The binder covered a mostly helical patch on excinuclease ABC subunit C from Rhizobiaceae, where a tryptophan, a tyrosine and leucines lay among charged side chains, and it reached across to a loop near the target's C terminus. All structures and outcomes described here were computed, and none was measured.

Target sequence: MSGFVYMMSDKPRGVIYTGVTSDLQGRVWEHRNEVQKGFTSRYNAKLLVWFEQHPNIVLAIRREKSLKRYLRDWKIKLIEGLNPTWLDLYDRIYEIENIYSPHPSSPQWSDYN

Starting binder, a 74-residue minibinder with four helices: QPLSAYDRLLRFLESIVPEAGRILEEFMERDAGSKDFVNYLAEQYGISPEDRRRLEELLAAAMAEAIEEARRRR

The predicted pose of the binder on its target:
Amino acid sequence: MSGFVYMMSDKPRGVIYTGVTSDLQGRVWEHRNEVQKGFTSRYNAKLLVWFEQHPNIVLAIRREKSLKRYLRDWKIKLIEGLNPTWLDLYDRIYEIENIYSPHPSSPQWSDYN
Amino acid sequence: QPLSAYDRLLRFLESIVPEAGRILEEFMERDAGSKDFVNYLAEQYGISPEDRRRLEELLAAAMAEAIEEARRRR
Repeated sequence: MSGFVYMMSDKPRGVIYTGVTSDLQGRVWEHRNEVQKGFTSRYNAKLLVWFEQHPNIVLAIRREKSLKRYLRDWKIKLIEGLNPTWLDLYDRIYEIENIYSPHPSSPQWSDYN
Repeated sequence: QPLSAYDRLLRFLESIVPEAGRILEEFMERDAGSKDFVNYLAEQYGISPEDRRRLEELLAAAMAEAIEEARRRR
């Protein structure tokens, strides 16, 4: 069962929310419809601007924790590498592949291979 | 075993400003950018132009390492 790390924003280079889920489409729908009050409802961060697929939720959670320690421009670089114009990817979730693979020398390599 | 780019960044930071590692973590928590971090250190601690350039290089290397690790599937 796949896990996803994702980023929401309100506009190009706007606020950045980082989240993790096993159900990307459902979770993003909740953000878009403000089902719960939180960061994304507070800052109107309803655009899915980036996501990354992992083999399971446990690995995705580990990746999310790592990404939350990125400086802002590092996250922007990551987003623009997939989505240069910060389009809302919500309707293209199943058309876009962004599968995470750590470097072979990484301690985490065996968890993915 | 060679130090990661992030480890090289931290070692340099500690050599020029002893508390810079803690300051970096605070900037990460606030979702602040590398430019804001460098400007803060320069303004509050008066780091030399040469140390500023080196810091910028190390930050770029740490970013490239972090991004490349996530993207190395081609």

In the starting model, Leu24 and Met28 of binder helix 2 rested against target Leu71. The binder's Asp31, Ala32 and Ser34 made polar contacts along the target from Arg72 to Lys75, while its Ala62, Met63 and Ala66 in helix 4 gathered around target Trp74. This design was the first lead.

## Variant 1: position 67

Valine in place of binder Ile67 underperformed the starting design by a wide margin in silico. The isoleucine, in helix 4, had leaned on target Leu78, and the variant could not be placed reliably on the target. Valine is one carbon smaller, which may have loosened the packing in this particular sequence.

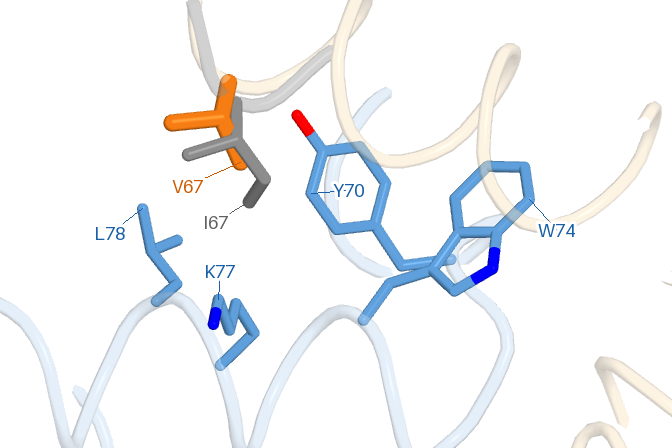
Valine in place of binder Ile67, overlaid on the earlier pose near target Trp74, Lys77 and Leu78, with the old side chain gray, the new one orange and target residues blue. Only one of the repeated predictions is pictured each time, with dashes for its possible hydrogen bonds; some don't hold up in repeat predictions, and the text doesn't count them.

## Variant 2: position 71

With lysine in place of binder Arg71, the design badly underperformed in silico. The arginine, just past helix 4, had only grazed target Leu78 and Leu82. Lysine preserved the charge, and such faint contacts did not explain why the binding mode became uncertain.

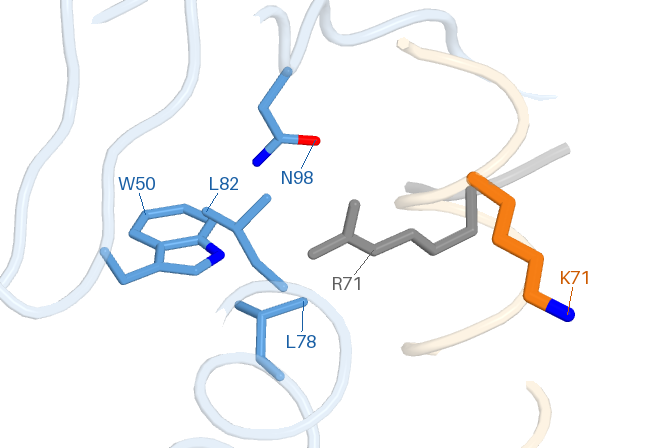
Lysine in place of binder Arg71, overlaid on the earlier pose near target Leu78 and Leu82.

## Variant 3: position 6

Glutamate in place of binder Tyr6 heavily underperformed the current lead in silico. From helix 1, the tyrosine had brushed target Arg69 and Trp74, whereas the variant gave no dependable complex. A charged group may have been poorly suited to the edge of the nonpolar patch around that tryptophan.

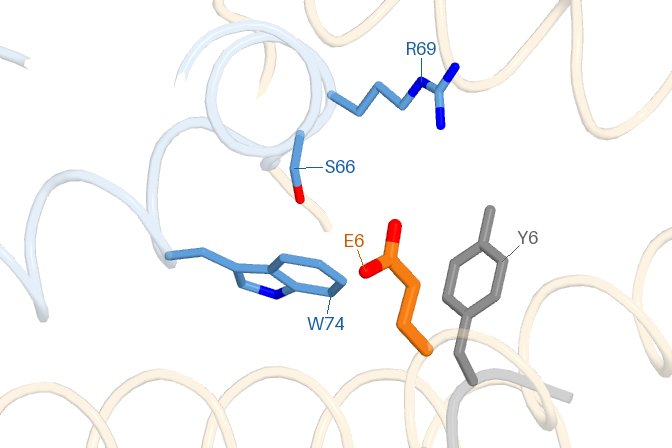
Glutamate in place of binder Tyr6, beside target Ser66, Arg69 and Trp74.

## Variant 4: position 31

The variant with methionine in place of binder Asp31 underperformed severely in silico. The aspartate, in the loop after helix 2, had formed salt bridges with target Arg72 and Lys75. Neutral methionine cannot pair with those positive charges, a likely reason the model found no convincing arrangement.

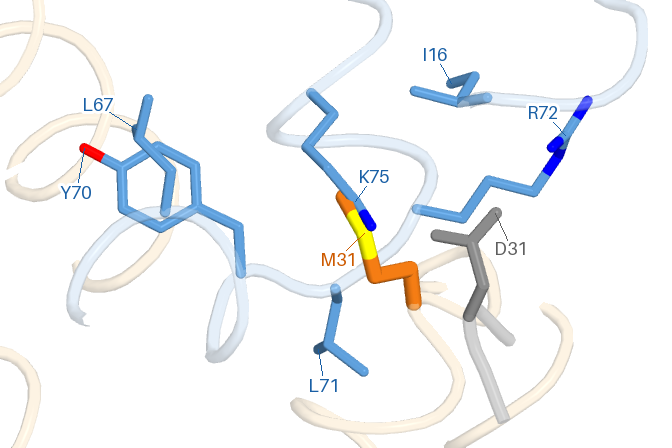
Methionine in place of binder Asp31, overlaid on the earlier pose near target Leu71, Arg72 and Lys75.

## Variant 5: position 63

In silico, valine in place of binder Met63 greatly underperformed the current lead. Methionine had lain against target Trp74 and Lys77, but the variant's placement was unreliable. Valine branches close to the backbone and is less comfortable in a helix, so it may have disturbed this part of helix 4.

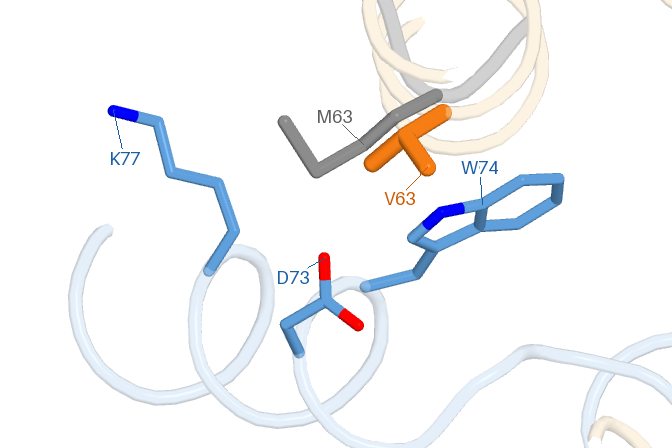
Valine in place of binder Met63, overlaid on the earlier pose near target Asp73, Trp74 and Lys77.

## Variant 6: position 25

Tyrosine in place of binder Glu25 underperformed sharply in silico, leaving the starting design as the current lead. The glutamate, in helix 2, had made only marginal contact with target Arg69, and no trustworthy complex emerged without it. Opposite charges attract even without close packing, so tyrosine may have removed a useful attraction.

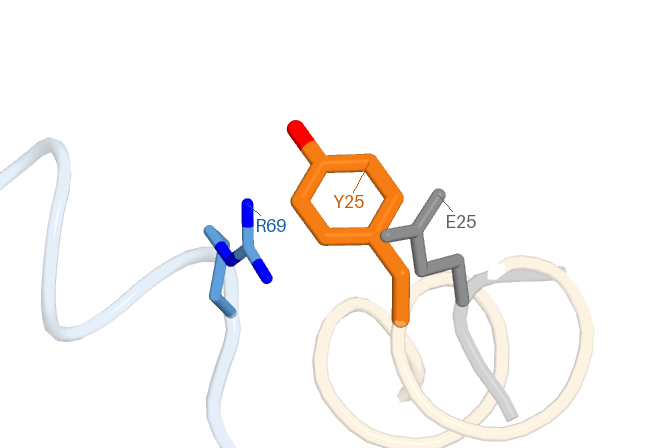
Tyrosine in place of binder Glu25, overlaid on the earlier pose near target Arg69.

## Variant 7: positions 33, 44 and 67

This binder combined tyrosine in place of Gly33, glutamate in place of Gln44 and valine in place of Ile67. It outperformed the starting design in silico and became the current lead, carrying all three substitutions forward.

The loop glycine had hardly reached the target, but tyrosine lay across target Arg72, Asp73 and Ile76 and hydrogen-bonded to that arginine. Binder position 44, in helix 3, had no lasting contact before or after. Binder Val67 met target Lys77 where isoleucine had met Leu78, and binder Ser34 lost its hydrogen bond to target Trp74.

The tyrosine offered the most visible explanation, although this variant could not separate the three effects. The valine that had been so costly alone was tolerated here, showing how much a substitution can depend on its background.

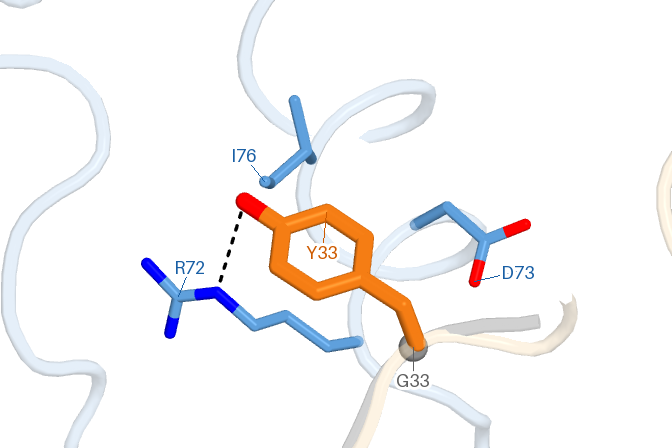
Tyrosine in place of binder Gly33, beside target Arg72, Asp73 and Ile76.

## Variant 8: position 34

Against the new lead, tyrosine in place of binder Ser34 strongly underperformed in silico. At the start of helix 3, serine had hydrogen-bonded to target Asp73 through both backbone and side chain. The variant had no well-defined binding mode, perhaps because a large ring could not fit where the chains approached so closely.

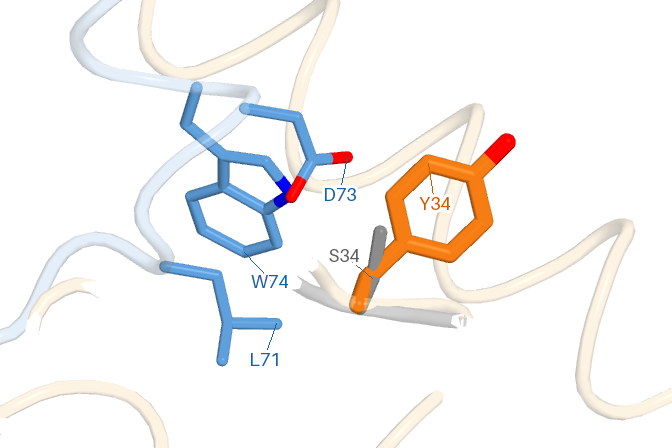
Tyrosine in place of binder Ser34, overlaid on the earlier pose near target Leu71, Asp73 and Trp74.

## Variant 9: position 51

Glutamine in place of binder Asp51 outperformed the current lead in silico and was kept. Neither residue made a persistent contact with the target, so the interface did not explain the gain. Glutamine generally suits helices better than aspartate and may have steadied helix 4.

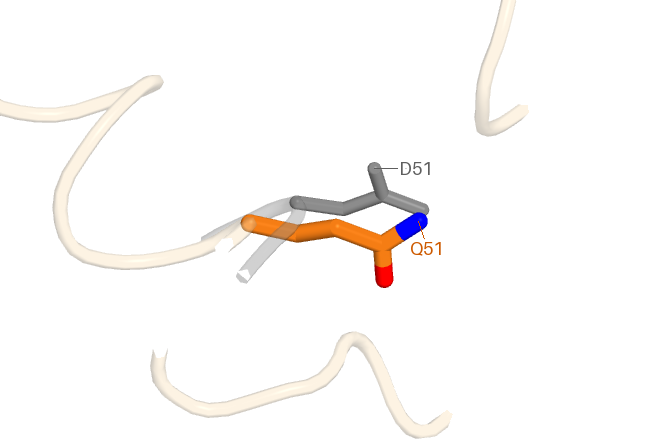
Glutamine in place of binder Asp51, with no target residue near enough to be drawn.

## Variant 10: positions 33, 34 and 59

Together, glycine in place of binder Tyr33, arginine in place of Ser34 and phenylalanine in place of Leu59 underperformed by a large margin in silico. The first two removed side chains that had engaged the target around Asp73, while the leucine in helix 4 had only skimmed target Leu71 and Trp74. The complex became uncertain, plausibly through disruption around the binder's loop, but no single substitution could be blamed.

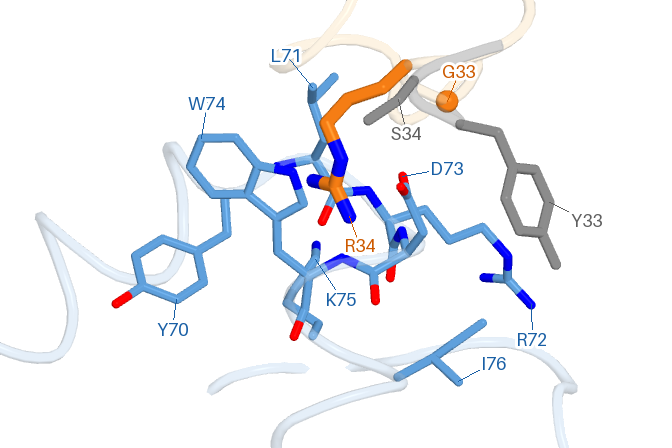
Glycine in place of binder Tyr33 and arginine in place of Ser34, overlaid on the earlier pose near target Arg72, Asp73, Trp74 and Ile76.

## Variant 11: position 1

With methionine in place of Gln1, the binder outperformed the current lead in silico and replaced it. This N-terminal position had no stable contact with the target in either form, leaving the gain unexplained.

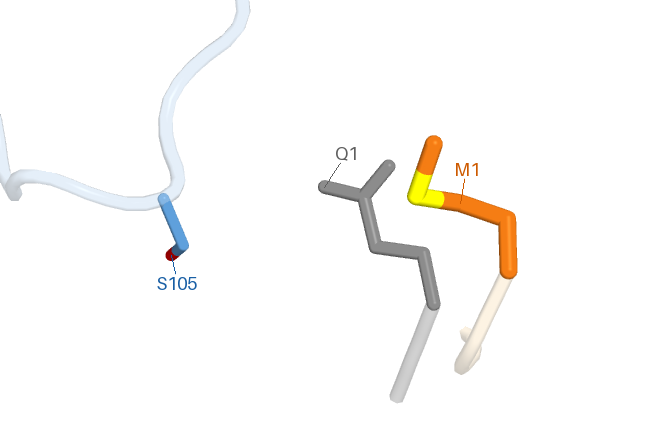
Methionine in place of binder Gln1, shown with target Ser105.

## Variant 12: position 72

Leucine in place of binder Arg72 performed about level with the current lead in silico and was not adopted. Both side chains rested against target Ser101 from the binder's tail, suggesting that this contact did not require a positive charge.

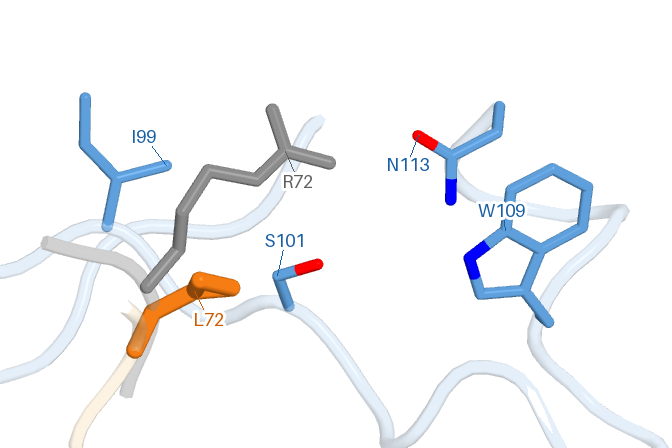
Leucine in place of binder Arg72, near target Ile99, Ser101 and Trp109.

## Variant 13: position 70

Little changed in silico with leucine in place of binder Ala70, so the current lead stood. Late in helix 4, alanine had lightly touched target Glu52, Arg63, Leu78 and Tyr100, and leucine merely grazed the last of these. The extra bulk apparently added no useful packing.

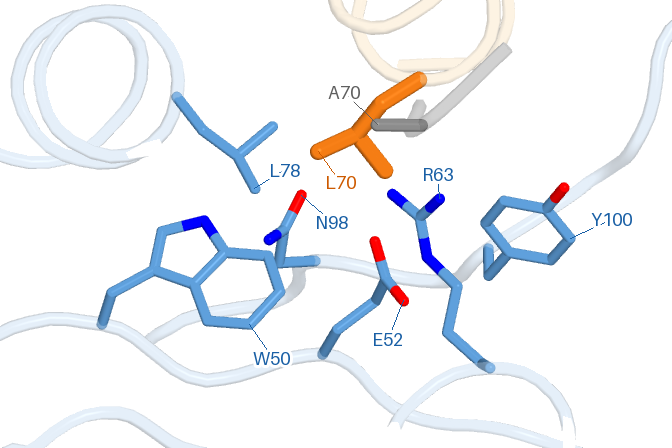
Leucine in place of binder Ala70, near target Glu52, Arg63, Leu78 and Tyr100.

## Variant 14: position 63

Leucine in place of binder Met63 drastically underperformed in silico. Methionine had pressed against target Trp74, while the variant could not be positioned with confidence. Leucine is hydrophobic and favors helices, so the trouble may have been its branched shape, a feature shared with valine.

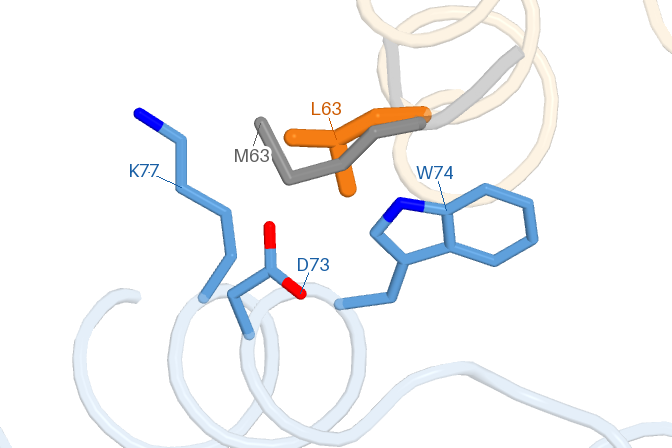
Leucine in place of binder Met63, beside target Asp73, Trp74 and Lys77.

## Variant 15: positions 32, 63 and 71

A binder with leucine in place of Ala32, alanine in place of Met63 and alanine in place of Arg71 roughly matched the current lead in silico and was not carried forward.

Binder Leu32 kept the hydrogen bond to target Arg72, which ran between backbones. Binder Ala63 still contacted target Trp74, and position 71 lost its faint contacts with target Ile99 and Ser101. Elsewhere, binder Met28 gained packing against target Tyr70 and Trp74, binder Glu69 settled against target Tyr100, and binder Ala66 lost its packing with target Trp74.

Methionine was therefore dispensable at position 63 in this background. Unbranched alanine may have fitted where valine and leucine did not, or the accompanying changes may have compensated.

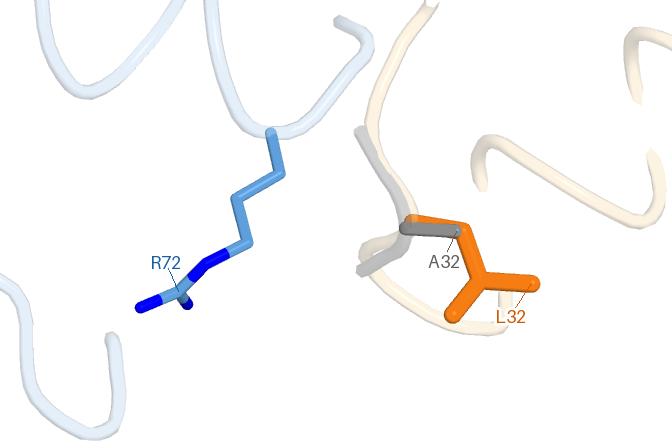
Leucine in place of binder Ala32, beside target Arg72.

## Variant 16: positions 59, 62 and 72

Phenylalanine in place of binder Leu59, glycine in place of Ala62 and lysine in place of binder Arg72 together underperformed heavily in silico. The leucine had been at the fringe of the interface, the alanine against target Trp74 and the arginine against target Ser101. No reliable complex remained. Glycine may have cost both packing and helix stability, or phenylalanine may have crowded its neighbors, but none of these substitutions was tested alone.

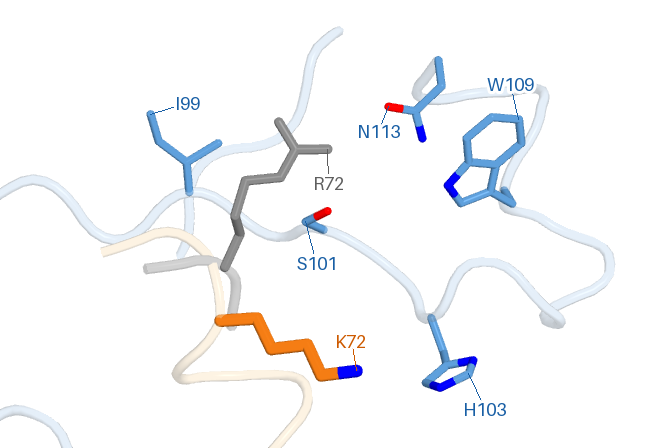
Lysine in place of binder Arg72, near target Ile99, Ser101 and His103.

## Variant 17: position 33

With phenylalanine in place of binder Tyr33, the design greatly underperformed the current lead in silico, and tyrosine stayed. The ring still lay across target Arg72, Asp73 and Ile76, but the hydrogen bond to that arginine was gone. Because the two side chains differ only by a hydroxyl, the comparison pointed to this bond as important for predicted binding.

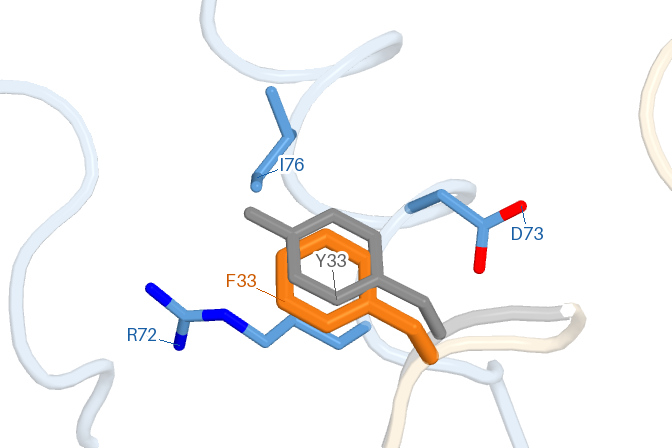
Phenylalanine in place of binder Tyr33, beside target Arg72, Asp73 and Ile76.

## The resulting design

The best design overall was variant 11: MPLSAYDRLLRFLESIVPEAGRILEEFMERDAYSKDFVNYLAEEYGISPEQRRRLEELLAAAMAEAVEEARRRR

It far outperformed the starting binder in silico, differing at Met1, Tyr33, Glu44, Gln51 and Val67. In its confidently predicted interface, binder Val67 touched target Lys77 and Leu78, binder Tyr6 rested against target Trp74, and binder Ser34 again hydrogen-bonded to that tryptophan. Salt bridges also joined binder Glu25 to target Arg69 and binder Arg74 to target Glu97.

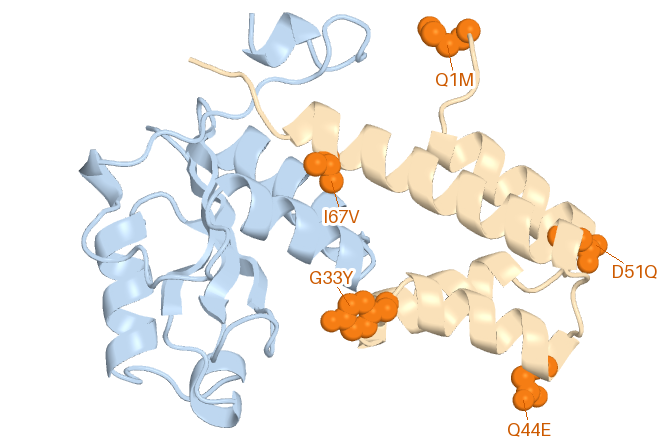
The whole final complex, with the target pale blue, the binder pale orange and the side chains that differ from the start as orange spheres.

## What the predictions favored

Along the target's charged stretch, the predictions favored closely matched polar groups: an acid at binder position 31 for target Arg72 and Lys75, another at 25 for target Arg69, and a small hydrogen-bonding residue at 34 for target Asp73. At binder position 33 they favored tyrosine, whose ring alone was not enough.

Around target Leu71 and Trp74, the best model retained nonpolar packing from binder Tyr6, Leu24, Met28, Ala62, Met63 and Ala66, although positions 24, 28 and 66 were never varied. Binder positions 70 and 72 accepted leucine without benefit, while Met1 and Gln51 helped without steady target contacts.

The predictions argued against replacing the binder's acids at 25 and 31 with large neutral residues, removing the hydroxyl at 33, adding bulk at 34, or placing glutamate at 6 or a branched side chain at 63. Even lysine at 71 was strongly disfavored, so conservative substitutions also needed checking in the sequence that would carry them.